Designing a minibinder against a Phaeodactylibacter sigma factor domain protein

The starting design is a helical minibinder of 87 residues, modelled against a largely helical surface of the RNA polymerase sigma factor 70 region 4 type 2 domain-containing protein from Phaeodactylibacter. All structures and binding outcomes here are computed, not measured.

Target sequence: MENQNPSNVHQKNWQAYLNGNDQAFENLYMAFADRLYIYGSNLTIDKALVEDAIQEIFCKLYQRDKDLIEVKNIRSYLFVALRNHIRKSLSTDRNHEEHQKRYQAMQPLSEEVPTPSMGCEGQPLQAHVRRAIDDLPPRQKEVLCLRFFEGFDYYEISDIMKISYQVARNYASRGMKRLRADLFTDPKVQYKSVVMAV

Starting binder: MDVVEFIERIIEIIDSGEYSSEEIGDRLIMLIWMLQKFYDDNPAARELMRSILGAFAGNRFDDEESREELREILKEYAEEFREEERQ

The binder's second helix supplies most of the interface. Its Trp33 sits among the target's Ile133, Leu136, Lys141, Leu144, Cys145, Phe149 and Leu179. Nearby, binder Ile29, Met30, Ile32 and Met34 cover mostly nonpolar surface, and binder Asp26 forms a salt bridge with target Arg180. From the third helix, Leu53 and Phe56 rest against target Phe184.

1. Following W33A/R50L, the binder is predicted to bind far less tightly than the starting design, which remains the running best. Alanine removes the large ring that binder Trp33 places among target Ile133, Leu144, Phe149 and their neighbours, whereas binder Arg50 has no lasting contact to lose. The variant cannot be placed reliably on the target. An emptied hydrophobic pocket is the likely cause, though the replacements are not tested separately.

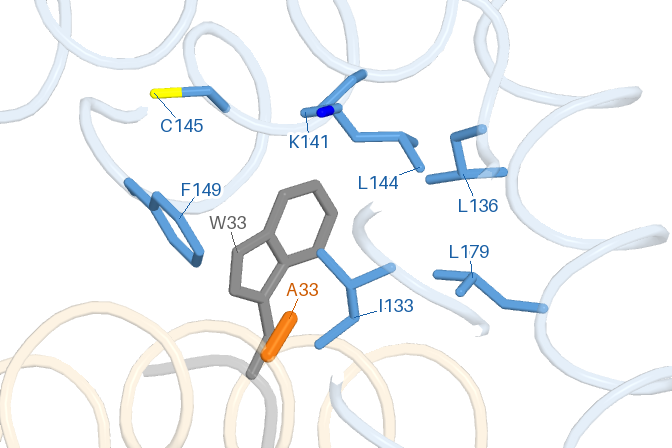
W33A, with the old side chain in gray, the new one in orange, and target residues including Ile133, Leu144 and Phe149 in blue. Here and below, any dashes link polar atoms that lie close in one sampled model; only those that persist from model to model count as bonds in the text.

2. Predicted affinity after G25S/D26P is reduced. Binder Ser25 gains a hydrogen bond to target Arg180, but the salt bridge from binder Asp26 to that arginine disappears, with the proline lying against target Phe148 and Met176. Binder Arg46 also leaves target Gln126. The lost charge pair may outweigh the gains, and proline, lacking a backbone NH, may strain the helix.

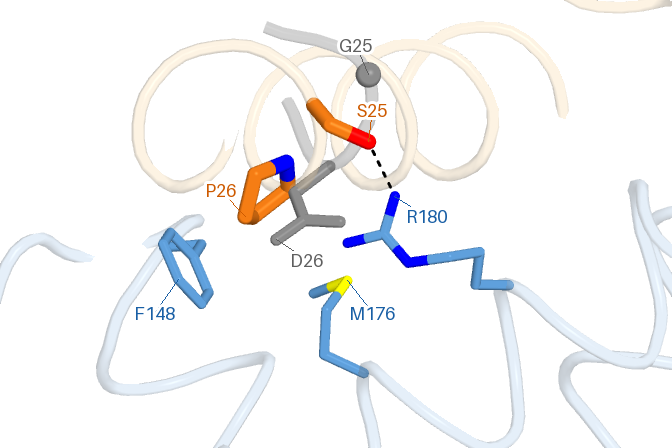
G25S/D26P with target Phe148, Met176 and Arg180.

3. Applied to this binder, R50H/S51A is predicted to benefit binding. Neither original residue holds a contact, whereas binder His50 settles against target Leu125 and Ala51 grazes target Ser193 and Val194. Binder Arg46 loses target Gln126. The new ring packing and alanine's preference for helices could both contribute, and both replacements are carried forward.

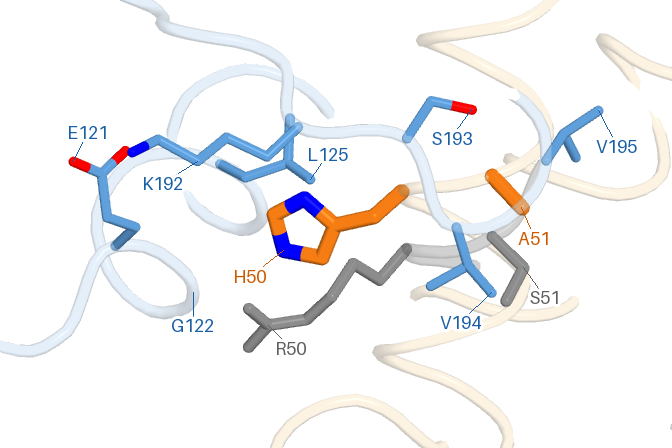
R50H/S51A with target residues including Leu125, Ser193 and Val194.

4. When K37E/F56Y is introduced into the running best, modelled binding is essentially unchanged. Binder Lys37 only brushes target Ile38, so glutamate gives up little. Binder Tyr56 keeps the phenylalanine's contact with target Phe184 and also reaches Arg180, while binder Phe6 picks up target Phe149. The additions bring no net gain, and the pair is not kept.

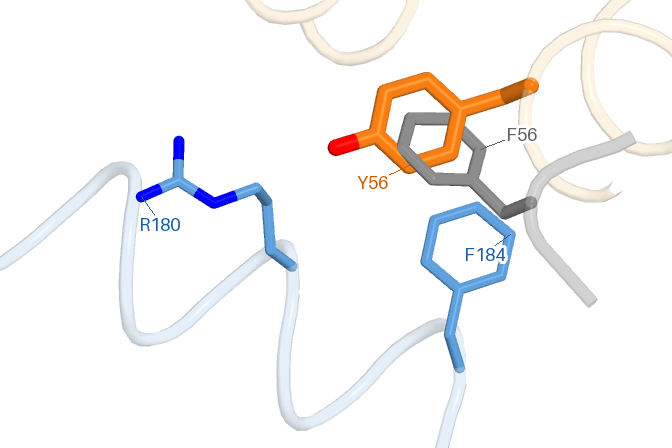
F56Y beside target Arg180 and Phe184.

5. Given G25W/A51Y, the binder is expected to bind about as well as before. Binder position 25 trades a faint contact with target Arg180 for packing against Phe184, and position 51 loses its light touch on target Ser193 and Val194. The binder shifts, its Asp40 gaining a backbone hydrogen bond to target Gln126 and its Phe56 meeting target Arg180. The bulk seems to be accommodated without benefit, so the running best stands.

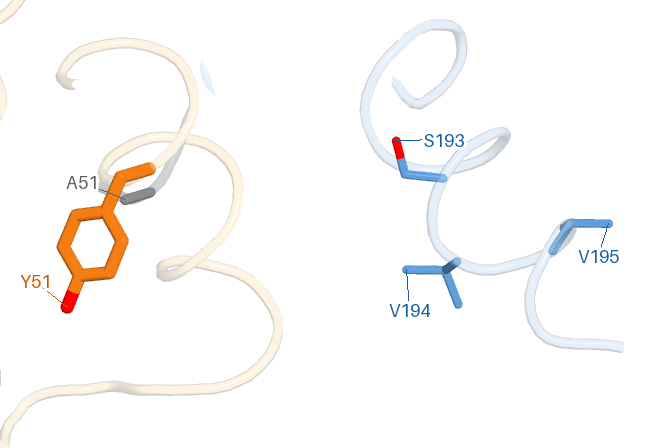
A51Y with target Ser193, Val194 and Val195.

6. Following E47P/I73Y, the binder is predicted to bind far less tightly. Binder position 47 loses only a glancing contact with target Val194, and position 73 moves from target Val195 to Met196. These small changes do not explain so large a loss. Proline may disrupt the third helix, or tyrosine may fit poorly on the fourth, and neither is kept.

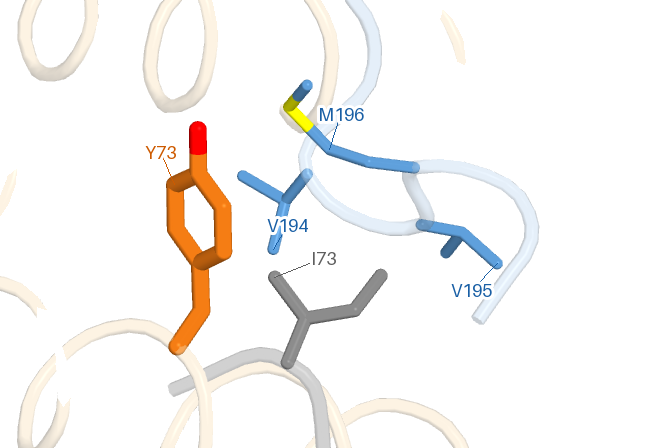
I73Y with target Val194, Val195 and Met196.

7. Computed affinity after W33E/H50A is greatly reduced. The binder loses both the Trp33 ring from its pocket and the His50 ring from target Leu125, and no dependable bound arrangement emerges. Burying a carboxylate among mostly nonpolar side chains is costly, so glutamate is plausibly a poor substitute, as alanine appears to be in trial 1. The running best is retained.

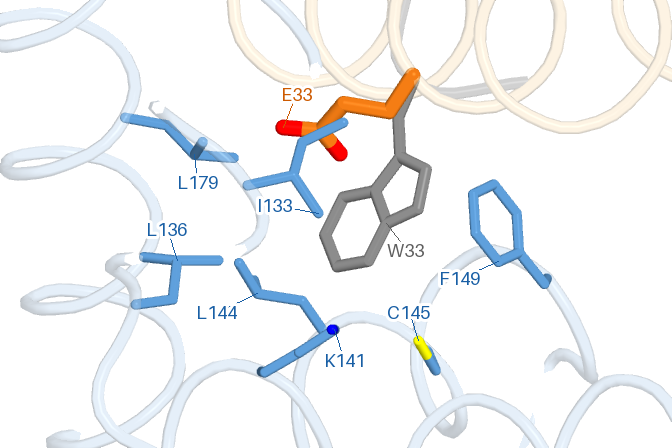
W33E laid onto the earlier design's pose, amid target residues including Ile133, Lys141, Leu144 and Phe149.

8. R60M/I73Q is predicted to be neutral for binding. Binder position 60, in a loop, has no stable partner with either side chain, and Gln73 gives up the isoleucine's contact with target Val195. Elsewhere, binder Gln36 and Arg46 engage target Gln126, and binder Lys37 hydrogen bonds to target Asn42. The lost contact seems dispensable or compensated, and the pair is not adopted.

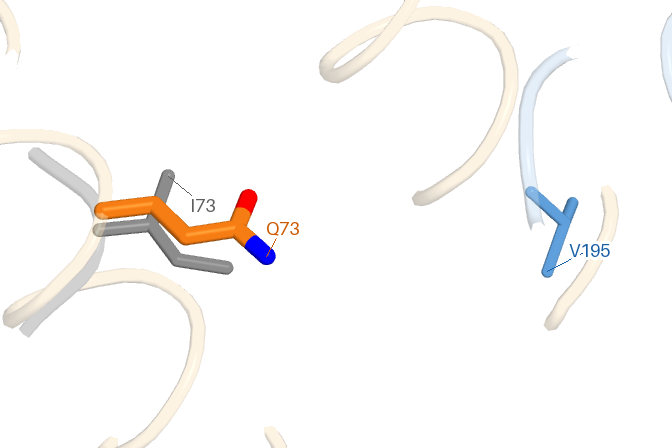
I73Q beside target Val195.

9. When R27K/Y39R enters the running best, predicted binding is weakened. Binder Lys27 stays against target Phe148 and sheds the arginine's close approach to the like-charged target Arg147. Binder Arg39, however, loses the tyrosine's packing against target Gln126. That loss is the more apparent explanation, although the trial does not isolate it. Both replacements are dropped.

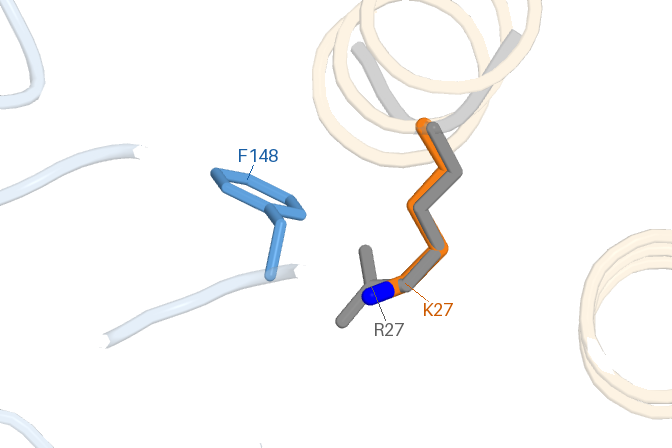
R27K beside target Phe148.

10. If the binder is given F6R/E22F, it is expected to bind far worse. Beforehand, binder Phe6 lies against target Phe148 and binder Glu22 just reaches target Arg180; afterwards, the model finds no convincing placement. A charge on a nonpolar patch, a bulky ring replacing an acid, or a disturbed binder fold could each be responsible. The running best stays.

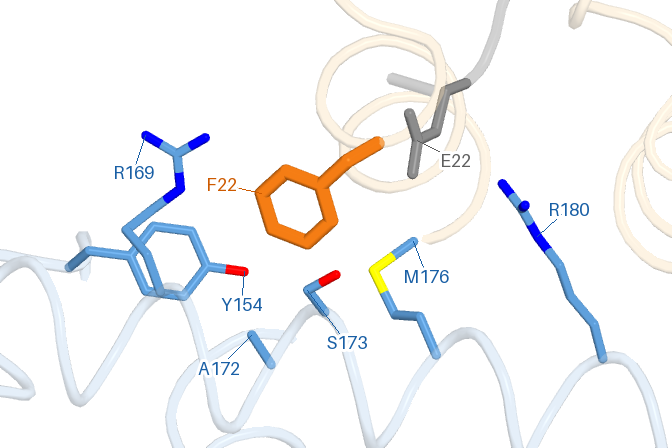
E22F with target residues including Tyr154, Arg169, Met176 and Arg180.

11. Following D41K/L53F, the binder is predicted to bind more tightly. Binder position 41 makes no persistent contact either way. Binder Phe53 keeps the leucine's contacts with target Leu125 and Phe184, and exchanges target Tyr191 for His128 and Val129. The larger ring probably fills this surface better, although the charge reversal could also act at a distance. Both replacements join the running best.

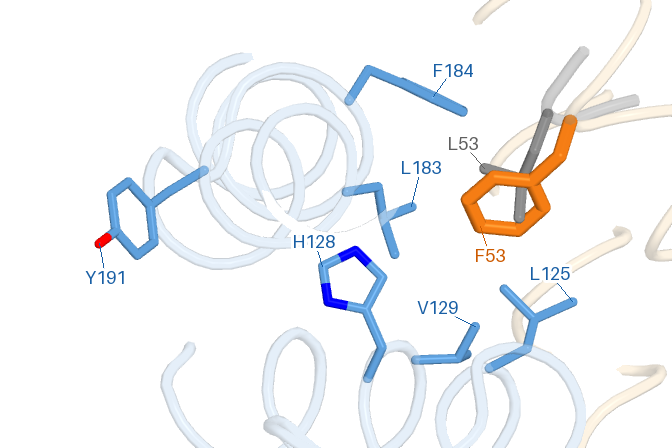
L53F with target residues including Leu125, His128, Val129 and Phe184.

12. Predicted affinity after F56E/A57K is about the same. Binder Glu56 still lies against target Phe184 and adds a salt bridge to Arg180, while binder Lys57 reaches target Tyr191, which the alanine does not. Target Val129 loses binder Phe53 but gains binder Met49. The charge pair may compensate for the missing ring, and neither replacement is carried forward.

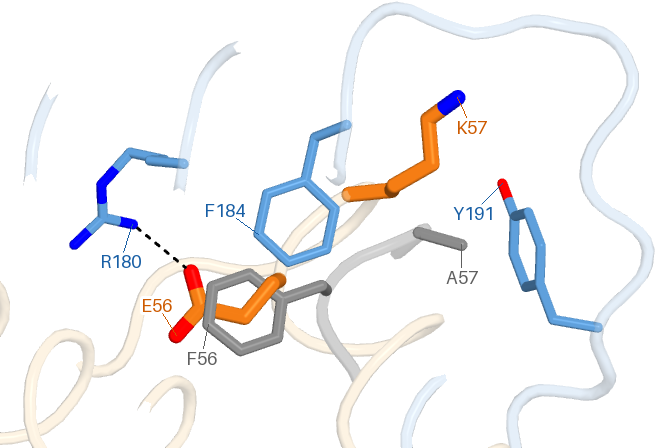
F56E/A57K with target Arg180, Phe184 and Tyr191.

13. Applied to the running best, F53E/F56L is predicted to be detrimental to binding. Binder Glu53 retains target Leu125 but loses His128, Val129 and Phe184, and binder Leu56 also lets go of that phenylalanine. The binder repositions, with its Glu22 forming a salt bridge to target Arg180. This apparently cannot make up for the third helix's lost packing, and the pair is discarded.

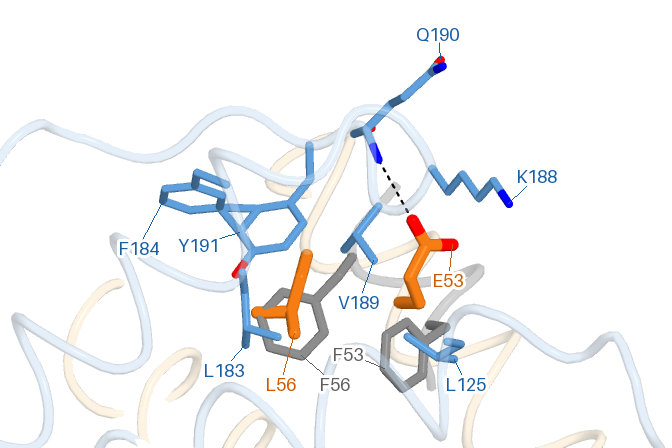
F53E/F56L with target residues including Leu125, Leu183, Phe184 and Tyr191.

14. When R27H/Q36E is introduced, computed binding is left essentially unchanged. Binder His27 keeps target Phe148 without the close like-charge pairing with Arg147. Binder Glu36 preserves the glutamine's contacts with target Gln126 and Val129, adding another hydrogen bond to Gln126 and packing against it and Arg130. Binder Met49 also gains target Val129. The pair is not kept, but its tolerance hints that binder Tyr39 matters more than Arg27 in trial 9.

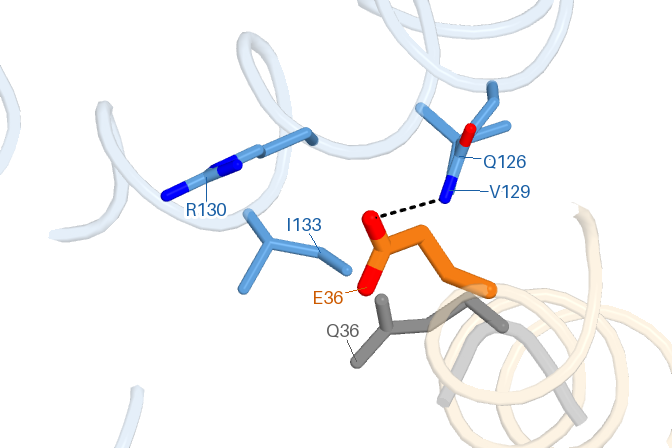
Q36E with target Gln126, Val129, Arg130 and Ile133.

15. Given D40G/A57K, the binder is expected to bind no differently. Binder position 40 skims target Gln126 with or without a side chain. Binder Lys57 again adds contact with target Tyr191, and binder Gln36 gains target Arg130. As in trial 12, reaching that tyrosine brings no evident advantage, and the running best stands.

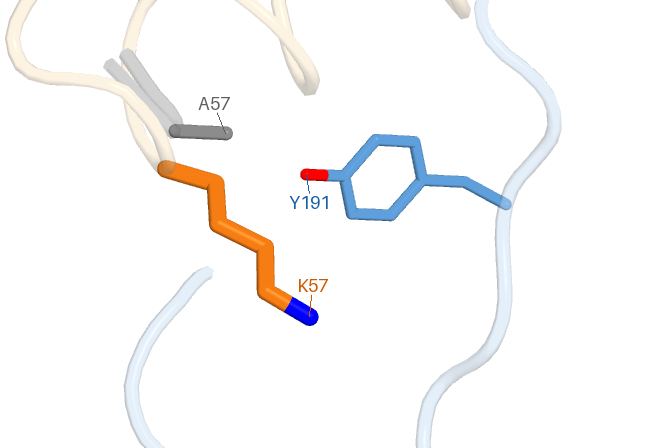
A57K beside target Tyr191.

16. Following F6W/Q36V, the binder is predicted to bind about as tightly as the running best. Binder Trp6 covers target Phe148 as the phenylalanine does. Binder Val36 keeps the backbone hydrogen bond to target Gln126 and the contact with Val129, and adds Arg130, while binder Tyr39 gains target Gln123. Preserving the existing contacts probably explains the tolerance. Neither replacement is adopted.

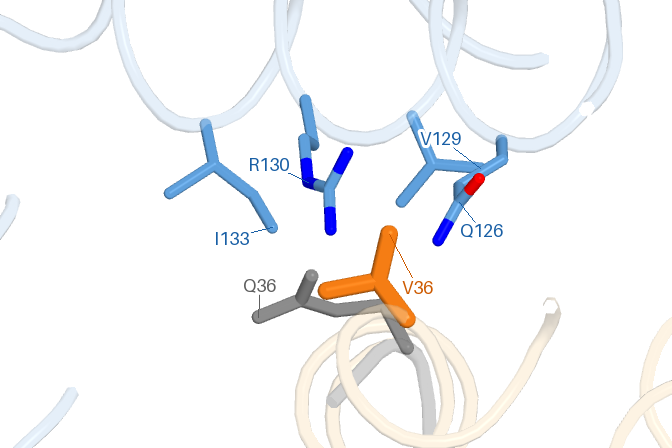
Q36V with target Gln126, Val129, Arg130 and Ile133.

17. Modelled affinity after K37E/D40E is essentially unchanged. Binder position 37 again loses its marginal contact with target Ile38, and binder Glu40 grazes target Gln126 just as the aspartate does. Both positions appear peripheral, and the running best is retained.

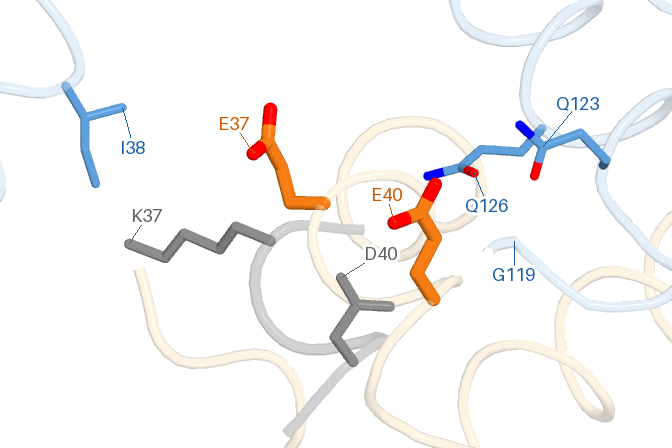
K37E/D40E with target Ile38, Gly119, Gln123 and Gln126.

The best design overall comes from trial 11 and carries D41K/R50H/S51A/L53F. It is predicted to bind far better than the starting design, with a confidently modelled interface.

Final binder: MDVVEFIERIIEIIDSGEYSSEEIGDRLIMLIWMLQKFYDKNPAARELMHAIFGAFAGNRFDDEESREELREILKEYAEEFREEERQ

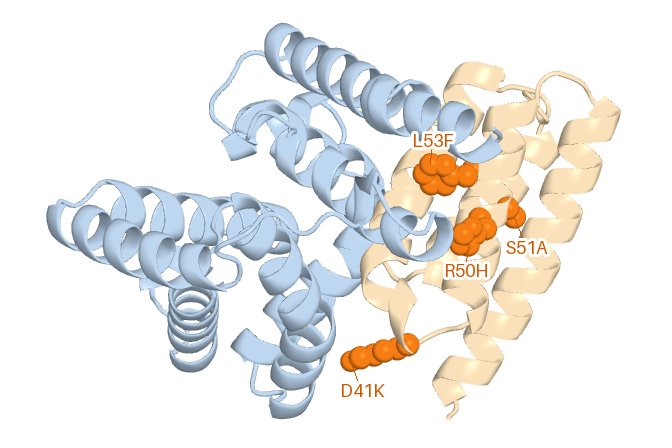
The final complex, with the target in pale blue, the binder in pale orange and the side chains changed by D41K/R50H/S51A/L53F as orange spheres.

The predictions favor a hydrophobic second helix built around binder Trp33, whose ring occupies the pocket lined by target Ile133, Leu144, Phe149 and Leu179. Binder Ile29, Met30, Ile32 and Met34 extend that face, though they are never varied. On the third helix, the favored arrangement has His50 against target Leu125 and Phe53 spanning target Leu125, His128, Val129 and Phe184. Binder position 56 accepts phenylalanine, tyrosine or glutamate, each of which reaches target Phe184.

Around this core, the predictions favor an aromatic side chain at binder position 6 against target Phe148, binder Asp26 paired with target Arg180, and binder Tyr39 against target Gln126. Binder positions 36, 37, 40, 57 and 60 tolerate the replacements tried, with no predicted gain. Because replacements come in pairs, these assignments remain inferences. The changes that appear best avoided in the binder are shrinking Trp33, placing charge at positions 6, 33, 39 or 53, putting proline into the interface helices and, less certainly, adding bulky rings at positions 22 and 73.